Reading a nanobody's grip on the flagellar protein FliT

The surface in question is a patch of helices with a loose strand beside it. The target is FliT from Rhodocyclales, a member of a family of flagellar export chaperones. The binder, a nanobody, covers one face of a helix running from Ala10 to Ser24, the neighboring helical stretch from Arg49 to Gln57, a greasy spot around Val63 and Phe64, and the N-terminal loop from Thr2 to Gln6. The patch is mixed: Leu13, Met17 and Phe64 offer oily contact, while Asp20, Gln21, Arg49 and Glu56 offer charge or hydrogen bonds.

No laboratory binding data stand behind this account; the structures and the outcomes alike are computed. Residues are numbered sequentially along each chain as shown.

Target, FliT: MTPNWQPIEALPLIAGMLDDQLHSLHTQVGNLEQCRHRPWVLDGETVNRLQAVFGEQMDSLPVFREQLARWLELPLDEHQRQEINRLNAVLDQMKAAIERILSLAGNIR

Starting nanobody: QVQLVETGGGLVQPGGSLRLSCTASGFPVSTYIMTWYRQAPGKQRELVAVIQPGDGTTNYTDSVRGRFTISRDNTKNMVYLQMNSLKPEDTAVYYCNVLFDNSWGQGTQVTVSS

Co-folded model of the target and the binder:
Amino acid sequence: MTPNWQPIEALPLIAGMLDDQLHSLHTQVGNLEQCRHRPWVLDGETVNRLQAVFGEQMDSLPVFREQLARWLELPLDEHQRQEINRLNAVLDQMKAAIERILSLAGNIR
Amino acid sequence: QVQLVETGGGLVQPGGSLRLSCTASGFPVSTYIMTWYRQAPGKQRELVAVIQPGDGTTNYTDSVRGRFTISRDNTKNMVYLQMNSLKPEDTAVYYCNVLFDNSWGQGTQVTVSS
């Protein structure tokens, strides 16, 4: 099934969305880092929910990566090109944060 | 089977309000990035608003920011678009969907005219 790839006009909206997602991921890493030394504050059901949610978010990253790659094939102005390059780095940071979250959740159990 | 049914469109005067509803079947709206799109006559379908799974953070295209609000009800499996301060430029067929998905409902017509 071919995704509904977005035209370049959606770049500002998608950029804001990805930035918000990264901020939320960093907050969650911090929360789980605090719980690492006090595992009694997380029960097994909460850990399973974390694994399901962030696993799904990890699965979405390749779709965003392909959207960015498709935009880079267009005749872009310099601001648009710089923004897309920045968002590729945001996706890299999101992947790392999700991996950290999933690792912390697996060790706490 | 995935289905999306948009309702709530109509004819309103400039400055008026409408609330659109999207009933989703075959998947939980709570787990996907849910969106509203619109398509004006002769134009491409454009992304208008998104709501994220989890905490429900929202994002909007500049032309509707401050006037439109996307929300969802996970218990009823519904997504909403509250449209305030409507302008003739908002005239379009409105569709809800999962971001990047190509399975479309019939949409709901919004017409803003004197």

Three loops, the CDRs, do most of the touching. In CDR1, Ile33 rests against Met17 and Phe64 of the target. In CDR2, Val50 covers Leu13 and Met17, Gln52 hydrogen-bonds to the backbone of Met17, and Asn59 hydrogen-bonds to Asp20. In CDR3, Leu99 and Phe100 reach the greasy spot, and Asn102 meets the N-terminal loop. Each candidate below changes one or two residues of the working design, which is replaced only when a candidate ranks better.

The first candidate is p.Phe100Tyr + p.Asn102Asp, both in CDR3. Phe100 lies against Trp5, Gln6, Val63, Phe64 and Gln67 of the target and shares a backbone hydrogen bond with Asn4. The side chain of Asn102 hydrogen-bonds to the backbone of Thr2 and Pro3. The pair is strongly disfavored by the calculation, and the working design stays as it was. Tyr100 gains a hydrogen bond to Gln67 but loses the backbone bond with Asn4, while Asp102 keeps only the bond to Thr2. The added hydroxyl may sit poorly in a mostly oily site, though the pair does not show which change does the harm.

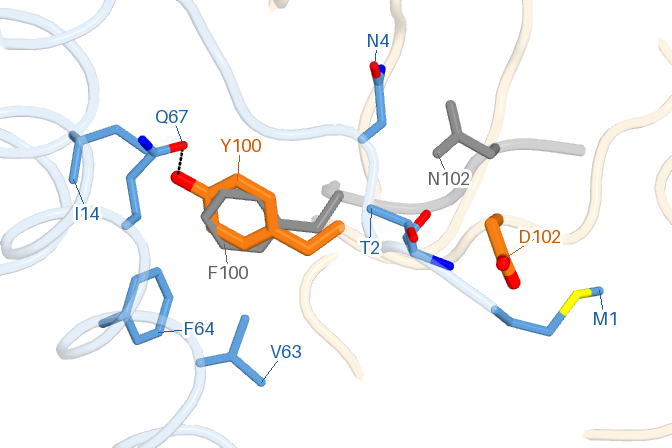
Close-up of p.Phe100Tyr + p.Asn102Asp, with the old side chains in gray, the new ones in orange and target residues Met1, Thr2, Asn4, Ile14, Val63, Phe64 and Gln67 in blue. Only one of the repeated predictions is pictured each time, with dashes for its possible hydrogen bonds; the text follows the consensus of the predictions, so the two can differ.

Next comes p.Thr57Arg + p.Phe100Leu. Thr57, in CDR2, touches Asp20 of the target, so an arginine there would bring a positive charge near a negative one. Leucine at 100 stays oily but gives up the aromatic ring. This candidate ranks far worse and is not carried forward. Neither new side chain can be placed reliably, so there are no contacts to explain the result. Loss of the ring is a plausible cause, but the arginine cannot be cleared.

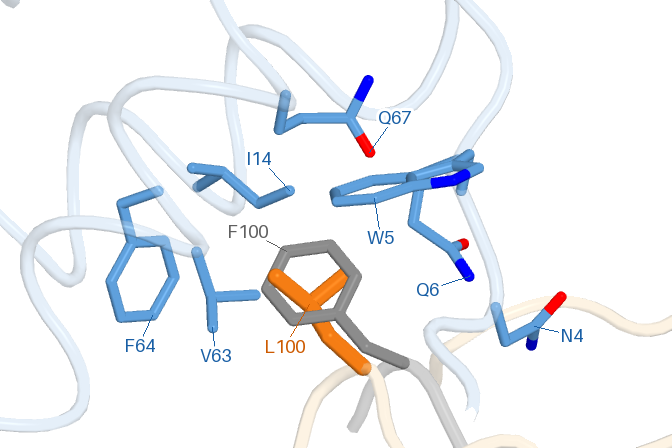
Close-up of p.Phe100Leu, with target residues Asn4, Trp5, Gln6, Ile14, Val63, Phe64 and Gln67.

The candidate p.Ser30Glu + p.Asn102Asp returns to aspartate at 102 and pairs it with a change in CDR1. Ser30 has no lasting contact with the target; Asn102 still holds the backbone of Thr2 and Pro3. Predicted affinity rises, and both substitutions enter the working design. Glu30 now forms a salt bridge with Arg49 of the target, whereas Asp102 merely touches Asn4, its hydrogen bonds gone. The likely reason for the gain is the pairing of opposite charges at Arg49, although the two changes were not tested apart.

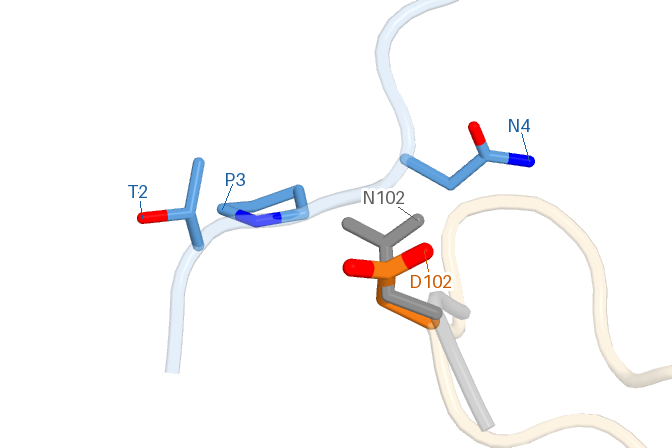
Close-up of p.Asn102Asp, with target residues Thr2, Pro3 and Asn4.

With Glu30 and Asp102 in place, p.Tyr32His tests another CDR1 position. Tyr32 lies against Glu56 of the target. The swap is predicted to be neutral, so the tyrosine remains. His32 still touches Glu56 and adds a hydrogen bond to it. Perhaps that polar contact simply makes up for the lost bulk of the tyrosine ring.

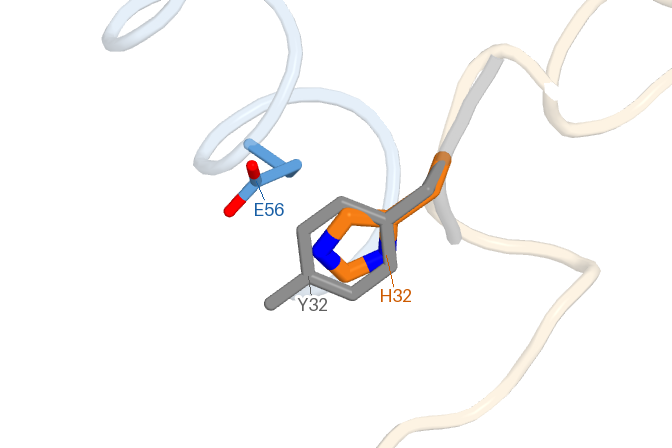
Close-up of p.Tyr32His, with target residue Glu56.

In p.Asn59Leu, a polar CDR2 residue becomes an oily one. Asn59 touches Leu13 and Met17 and hydrogen-bonds to Asp20. The result is a far poorer predicted binder, and Asn59 stays. Leu59 rests on Gly16 and Met17 but has no bond to Asp20, even as neighboring Gln52 picks up a hydrogen bond to Gln21. An oily side chain cannot replace a hydrogen bond to a charged residue, which probably accounts for at least part of the loss.

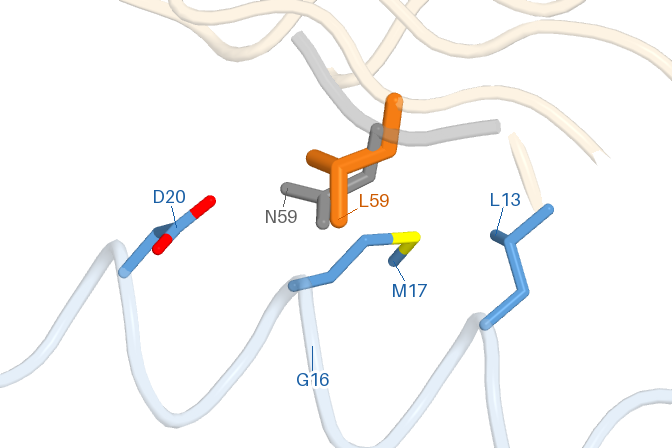
Close-up of p.Asn59Leu, with target residues Leu13, Gly16, Met17 and Asp20.

The candidate p.Pro53Thr + p.Phe100His joins a CDR2 edge position to the CDR3 aromatic. The binder's Pro53 only grazes Val53 of the target, while Phe100 keeps its broad contact with the loop and the greasy spot. The calculation strongly disfavors the pair, and the working design is unchanged. Neither replacement settles into a dependable position, so the contacts leave the result unexplained. Histidine has a ring, but a more polar one than phenylalanine's, which may suit this site less well.

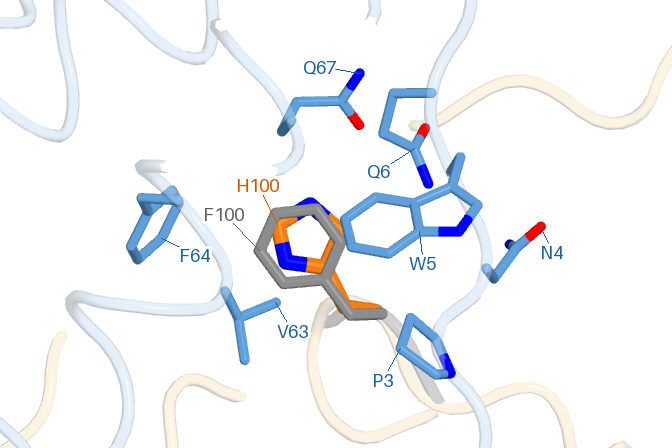
Close-up of p.Phe100His, with target residues Pro3, Asn4, Trp5, Gln6, Val63, Phe64 and Gln67.

A smaller step follows in CDR2: p.Gln52Asn, which keeps the amide but shortens the side chain. Gln52 hydrogen-bonds to the backbone of Met17 and touches Gln21. This candidate ranks better, and Asn52 joins the working design. It keeps the bond to Met17 and adds one to Gln21, while Pro53 now reaches Gln57. There is a price: Asn59 loses its hydrogen bond to Asp20 and its contact with Met17, and Phe100 no longer touches Gln6. The shorter amide seems to suit this spot, with the extra hydrogen bond outweighing those losses.

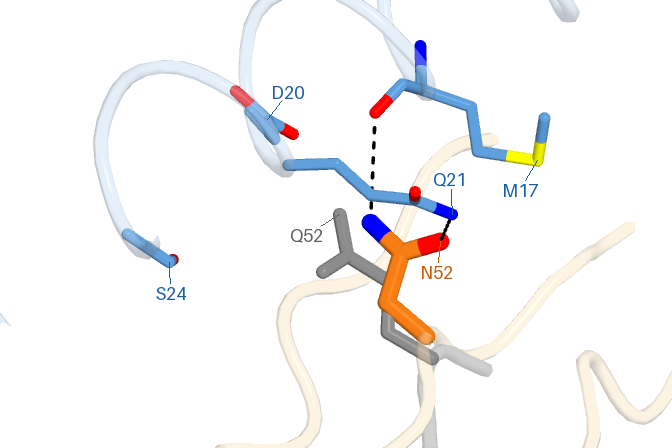
Close-up of p.Gln52Asn, with target residues Met17, Asp20, Gln21 and Ser24.

The candidate p.Glu30Asp + p.Asn52Lys alters both of those positions again. Glu30 holds the salt bridge with Arg49; Asn52 holds its two hydrogen bonds, to the Met17 backbone and to Gln21. Predicted affinity falls sharply, and both residues are kept as they were. The model gives no trustworthy placement for either new side chain. Lysine lacks the amide that asparagine uses here, and aspartate is shorter than glutamate, so either change could be at fault.

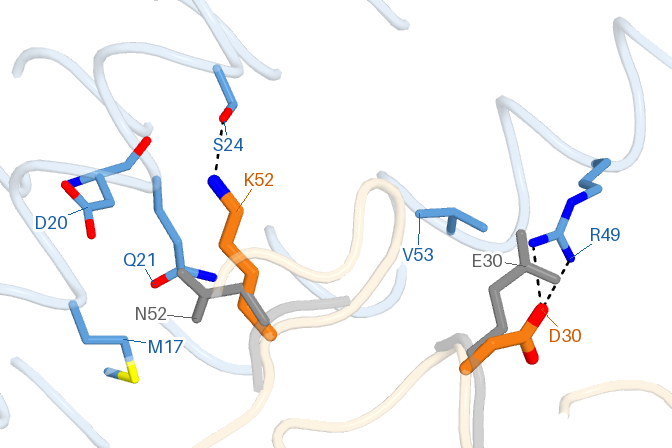
Close-up of p.Asn52Lys + p.Glu30Asp, with target residues Met17, Asp20, Gln21, Ser24, Arg49 and Val53.

In CDR3, p.Leu99Arg swaps an oily side chain for a long, charged one. Leu99 touches Gln6, Met17 and Phe64 of the target. The substitution makes no real difference to the predicted ranking, and leucine stays. Arg99 leaves those partners and forms a salt bridge with Glu56, while Phe100 loses contact with Trp5 and Val63. The new charge pairing may roughly pay for the oily contact given up.

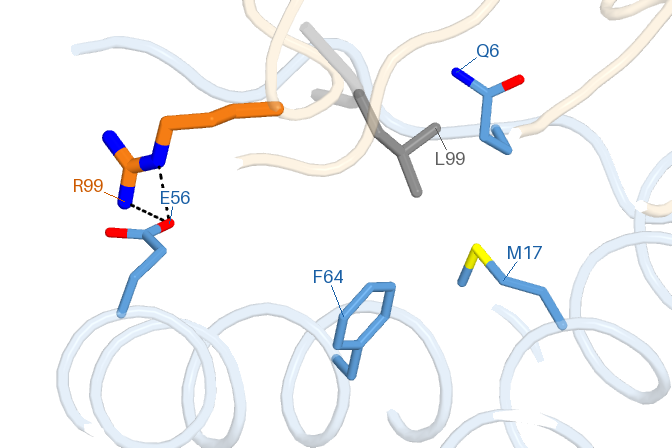
Close-up of p.Leu99Arg, with target residues Gln6, Met17, Glu56 and Phe64.

Now p.Thr31Leu + p.Phe100Gln makes one position oilier and another more polar. Thr31, in CDR1, touches Val53 of the target; Phe100 covers Trp5, Val63, Phe64 and Gln67. The pair is predicted to be strongly deleterious and is set aside. Leu31 does broaden its reach, to Ala52, Val53 and Glu56, but Gln100 keeps only the backbone hydrogen bond with Asn4. Losing the oily contact at 100 is the likelier cause, though the leucine was not tested alone.

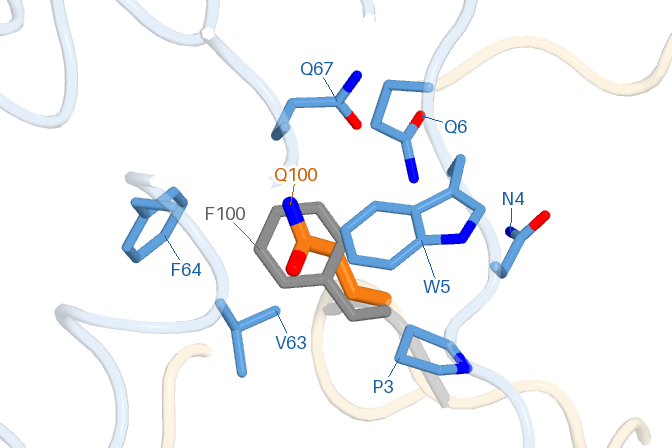
Close-up of p.Phe100Gln, with target residues Pro3, Asn4, Trp5, Gln6, Val63, Phe64 and Gln67.

The candidate p.Thr31Phe + p.Asn52Gln places a large aromatic ring in CDR1 and restores the original glutamine in CDR2. Thr31 touches Val53, and Asn52 bonds to both Met17 and Gln21. It ranks far worse, so threonine and asparagine remain. Phe31 touches Ala52 and Val53. Gln52 keeps the bond to the Met17 backbone but not the one to Gln21, and Asn59 regains its bond to Asp20. The lost hydrogen bond may contribute, but the share due to Phe31 is unknown.

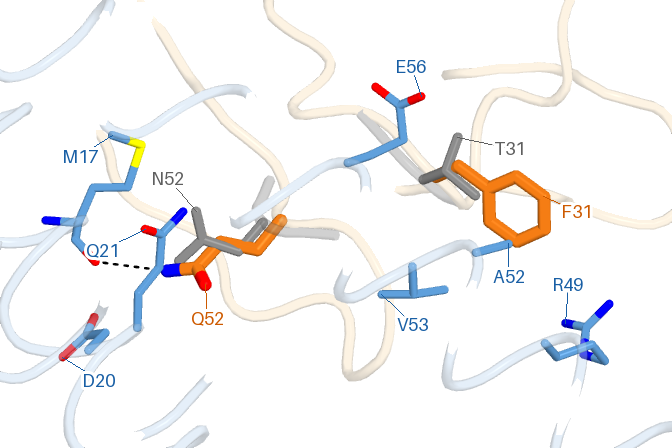
Close-up of p.Asn52Gln + p.Thr31Phe, with target residues Met17, Asp20, Gln21, Arg49, Ala52, Val53 and Glu56.

With p.Pro53Ala + p.Asp102Ser, two edge contacts shrink together. Pro53 touches Gln57 of the target, and Asp102 touches Asn4. The candidate is a poorer predicted binder, and the working design holds. Ala53 hardly reaches Gln57, and Thr57 loses its contact with Asp20. Ser102, meanwhile, touches Met1 and hydrogen-bonds to the backbone of Thr2. The smaller side chain at 53 may cost useful contact, but the pair leaves the blame undivided.

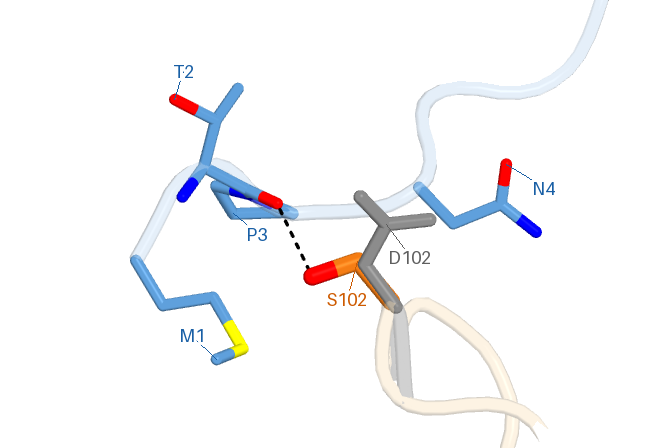
Close-up of p.Asp102Ser, with target residues Met1, Thr2, Pro3 and Asn4.

Leucine returns at 100 in p.Thr58Ile + p.Phe100Leu, this time with a different partner. Thr58, in CDR2, only skims Asp20, whereas Phe100 is deeply involved with the target. The calculation again comes out heavily against the candidate, and neither substitution is kept. As with the earlier leucine, no reliable contacts emerge for the new residues. The result fits a need for the aromatic ring, yet isoleucine beside an acidic residue could also contribute.

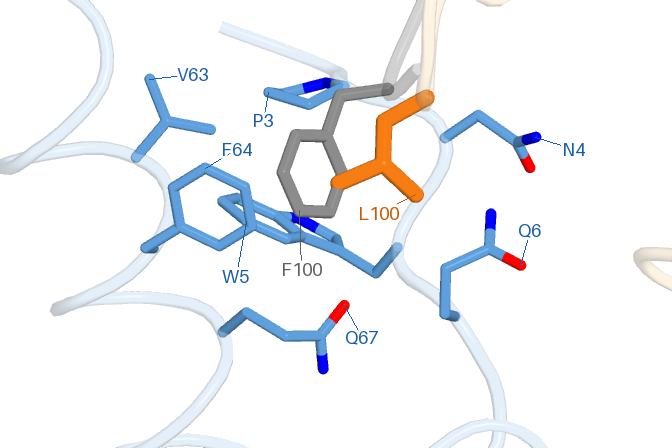
Close-up of p.Phe100Leu, with the variant laid onto the earlier design's pose and target residues Pro3, Asn4, Trp5, Gln6, Val63, Phe64 and Gln67.

Glutamine is also revisited, in p.Asn52Gln + p.Asp55Ser. Asn52 has its bonds to Met17 and Gln21, and Asp55, further along CDR2, hydrogen-bonds to Ser24 of the target. Predicted affinity falls, and the working design stands. Gln52 again lacks the bond to Gln21, Ser55 scarcely meets Ser24, and the salt bridge from Glu30 to Arg49 disappears. Asn59 does recover its bond to Asp20. Fewer polar links overall may explain the drop, with the two substitutions' shares unresolved.

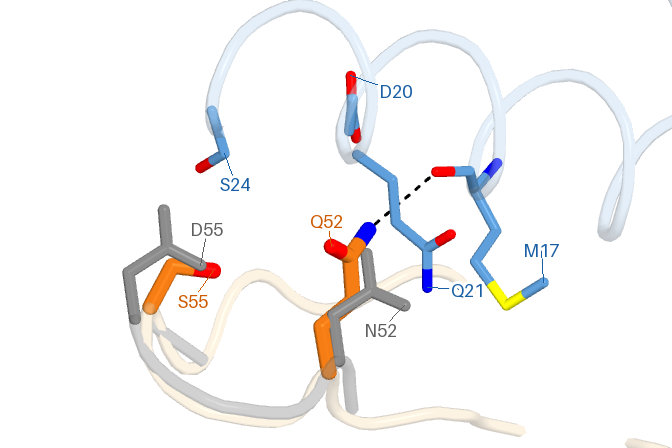
Close-up of p.Asn52Gln + p.Asp55Ser, with target residues Met17, Asp20, Gln21 and Ser24.

The single substitution p.Asp101Thr removes a negative charge from CDR3. Asp101 sits at the margin and has only slight contact with Asn4. The change is predicted to be neutral, and aspartate is retained. Thr101 has the same slight contact, so there is probably little here to gain or lose.

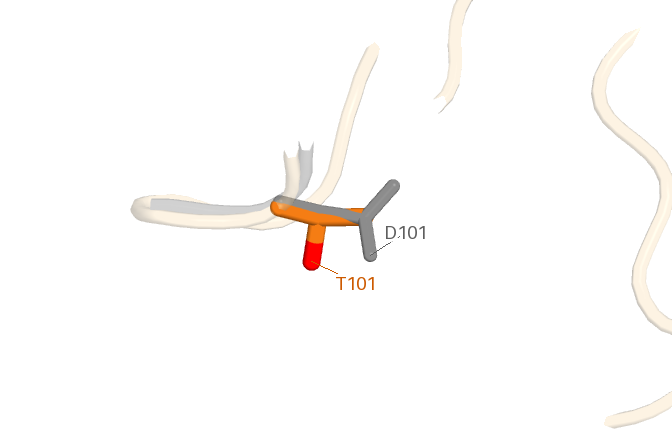
Close-up of p.Asp101Thr, where no target residue is close enough to be drawn.

In p.Val50Pro + p.Asp101Ala, the main change is in CDR2, where Val50 covers Leu13 and Met17. Asp101 is still the marginal residue just described. The candidate ranks far worse and is not adopted. Pro50 touches the same two residues, but Asn52 loses its bond to the Met17 backbone and Tyr37 loses its contact with Gln6. Proline stiffens a chain, which may disturb the neighbors; alanine at 101 was not tested separately.

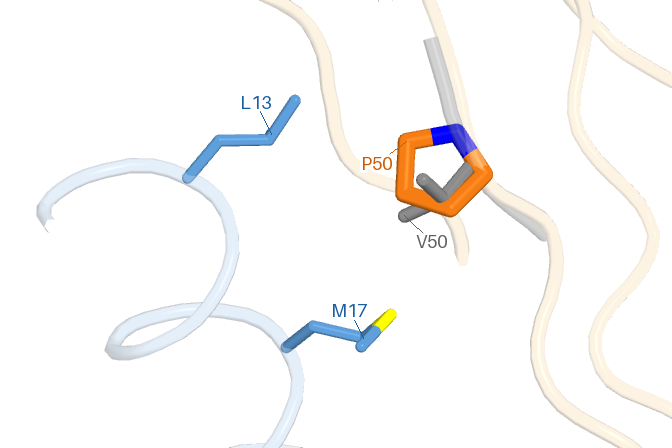
Close-up of p.Val50Pro, with target residues Leu13 and Met17.

The CDR3 aromatic is then changed on its own, in p.Phe100Val. Phe100 still spans Trp5, Val63, Phe64 and Gln67 and shares its backbone bond with Asn4. Valine makes a far poorer predicted binder, so phenylalanine stays. No dependable contacts can be read for Val100. It is oily but small and has no ring, so it probably cannot fill the same space.

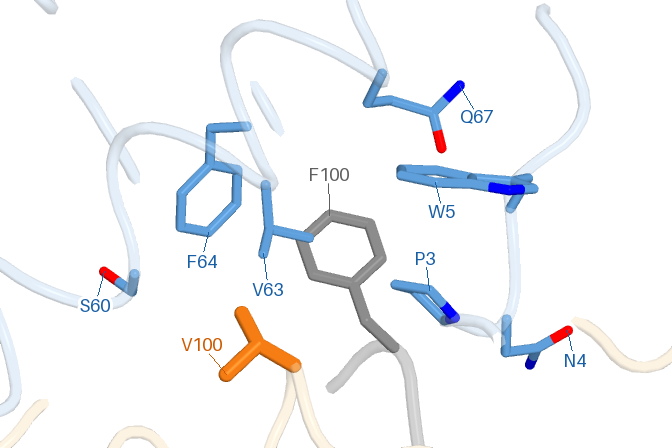
Close-up of p.Phe100Val, with target residues Pro3, Asn4, Trp5, Ser60, Val63, Phe64 and Gln67.

Finally, p.Val50Leu keeps position 50 oily and makes it slightly larger. Val50 rests on Leu13 and Met17. Even this modest change is strongly disfavored by the calculation, and valine is retained. Leu50 touches the same two residues, yet the salt bridge from Glu30 to Arg49 is lost, as is Leu99's contact with Met17. The extra bulk may push the surrounding loops out of place.

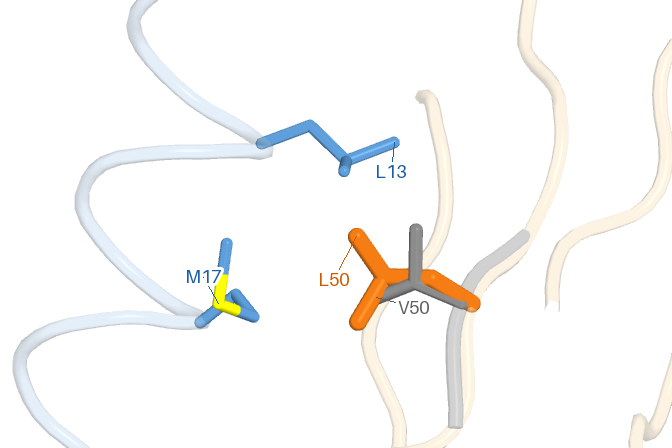
Close-up of p.Val50Leu, with target residues Leu13 and Met17.

The best design overall therefore carries three substitutions relative to the start: p.Ser30Glu, p.Gln52Asn and p.Asn102Asp. Together they rank far better than the starting nanobody, and the interface is modelled with confidence. Whether it binds in reality is unknown.

Final nanobody: QVQLVETGGGLVQPGGSLRLSCTASGFPVETYIMTWYRQAPGKQRELVAVINPGDGTTNYTDSVRGRFTISRDNTKNMVYLQMNSLKPEDTAVYYCNVLFDDSWGQGTQVTVSS

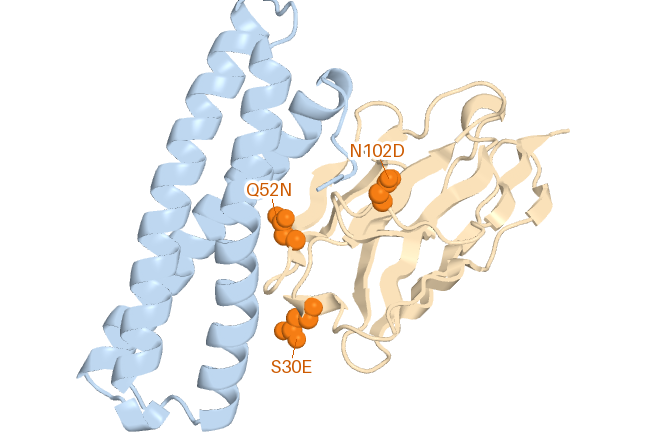
The whole final complex, with the target in pale blue, the binder in pale orange and the side chains that differ from the start as orange spheres.

What does this target want from a binder? Above all, the predictions favor phenylalanine at 100, against Trp5, Val63, Phe64 and Gln67. Valine fails there on its own, and tyrosine, leucine, histidine and glutamine all appear in candidates that rank far worse, though each had a partner. The site seems to call for a ring that is both large and oily.

Position 50, over Leu13 and Met17, favors valine itself. Leucine alone is heavily penalized, and proline fares just as badly in a pair, so matching the oily character is not enough.

Along the helix from Met17 to Ser24, the predictions favor short polar side chains. Asparagine at 52 beats glutamine in a direct comparison, and lysine there is part of a much worse pair. Asparagine at 59 is strongly preferred to leucine, even though its bond to Asp20 is absent from the final model. Asp55, bonded to Ser24, looks worth keeping, but its only test was shared.

Near Arg49, a negative charge is the natural match, and Glu30 supplies it; its benefit arrived together with Asp102, so the credit is shared. Positions 32, 99 and 101 tolerate the single changes tried, which makes them reasonable places to vary. The predictions advise against shrinking or adding polarity to the aromatic at 100, enlarging Val50, or putting an oily side chain at 59.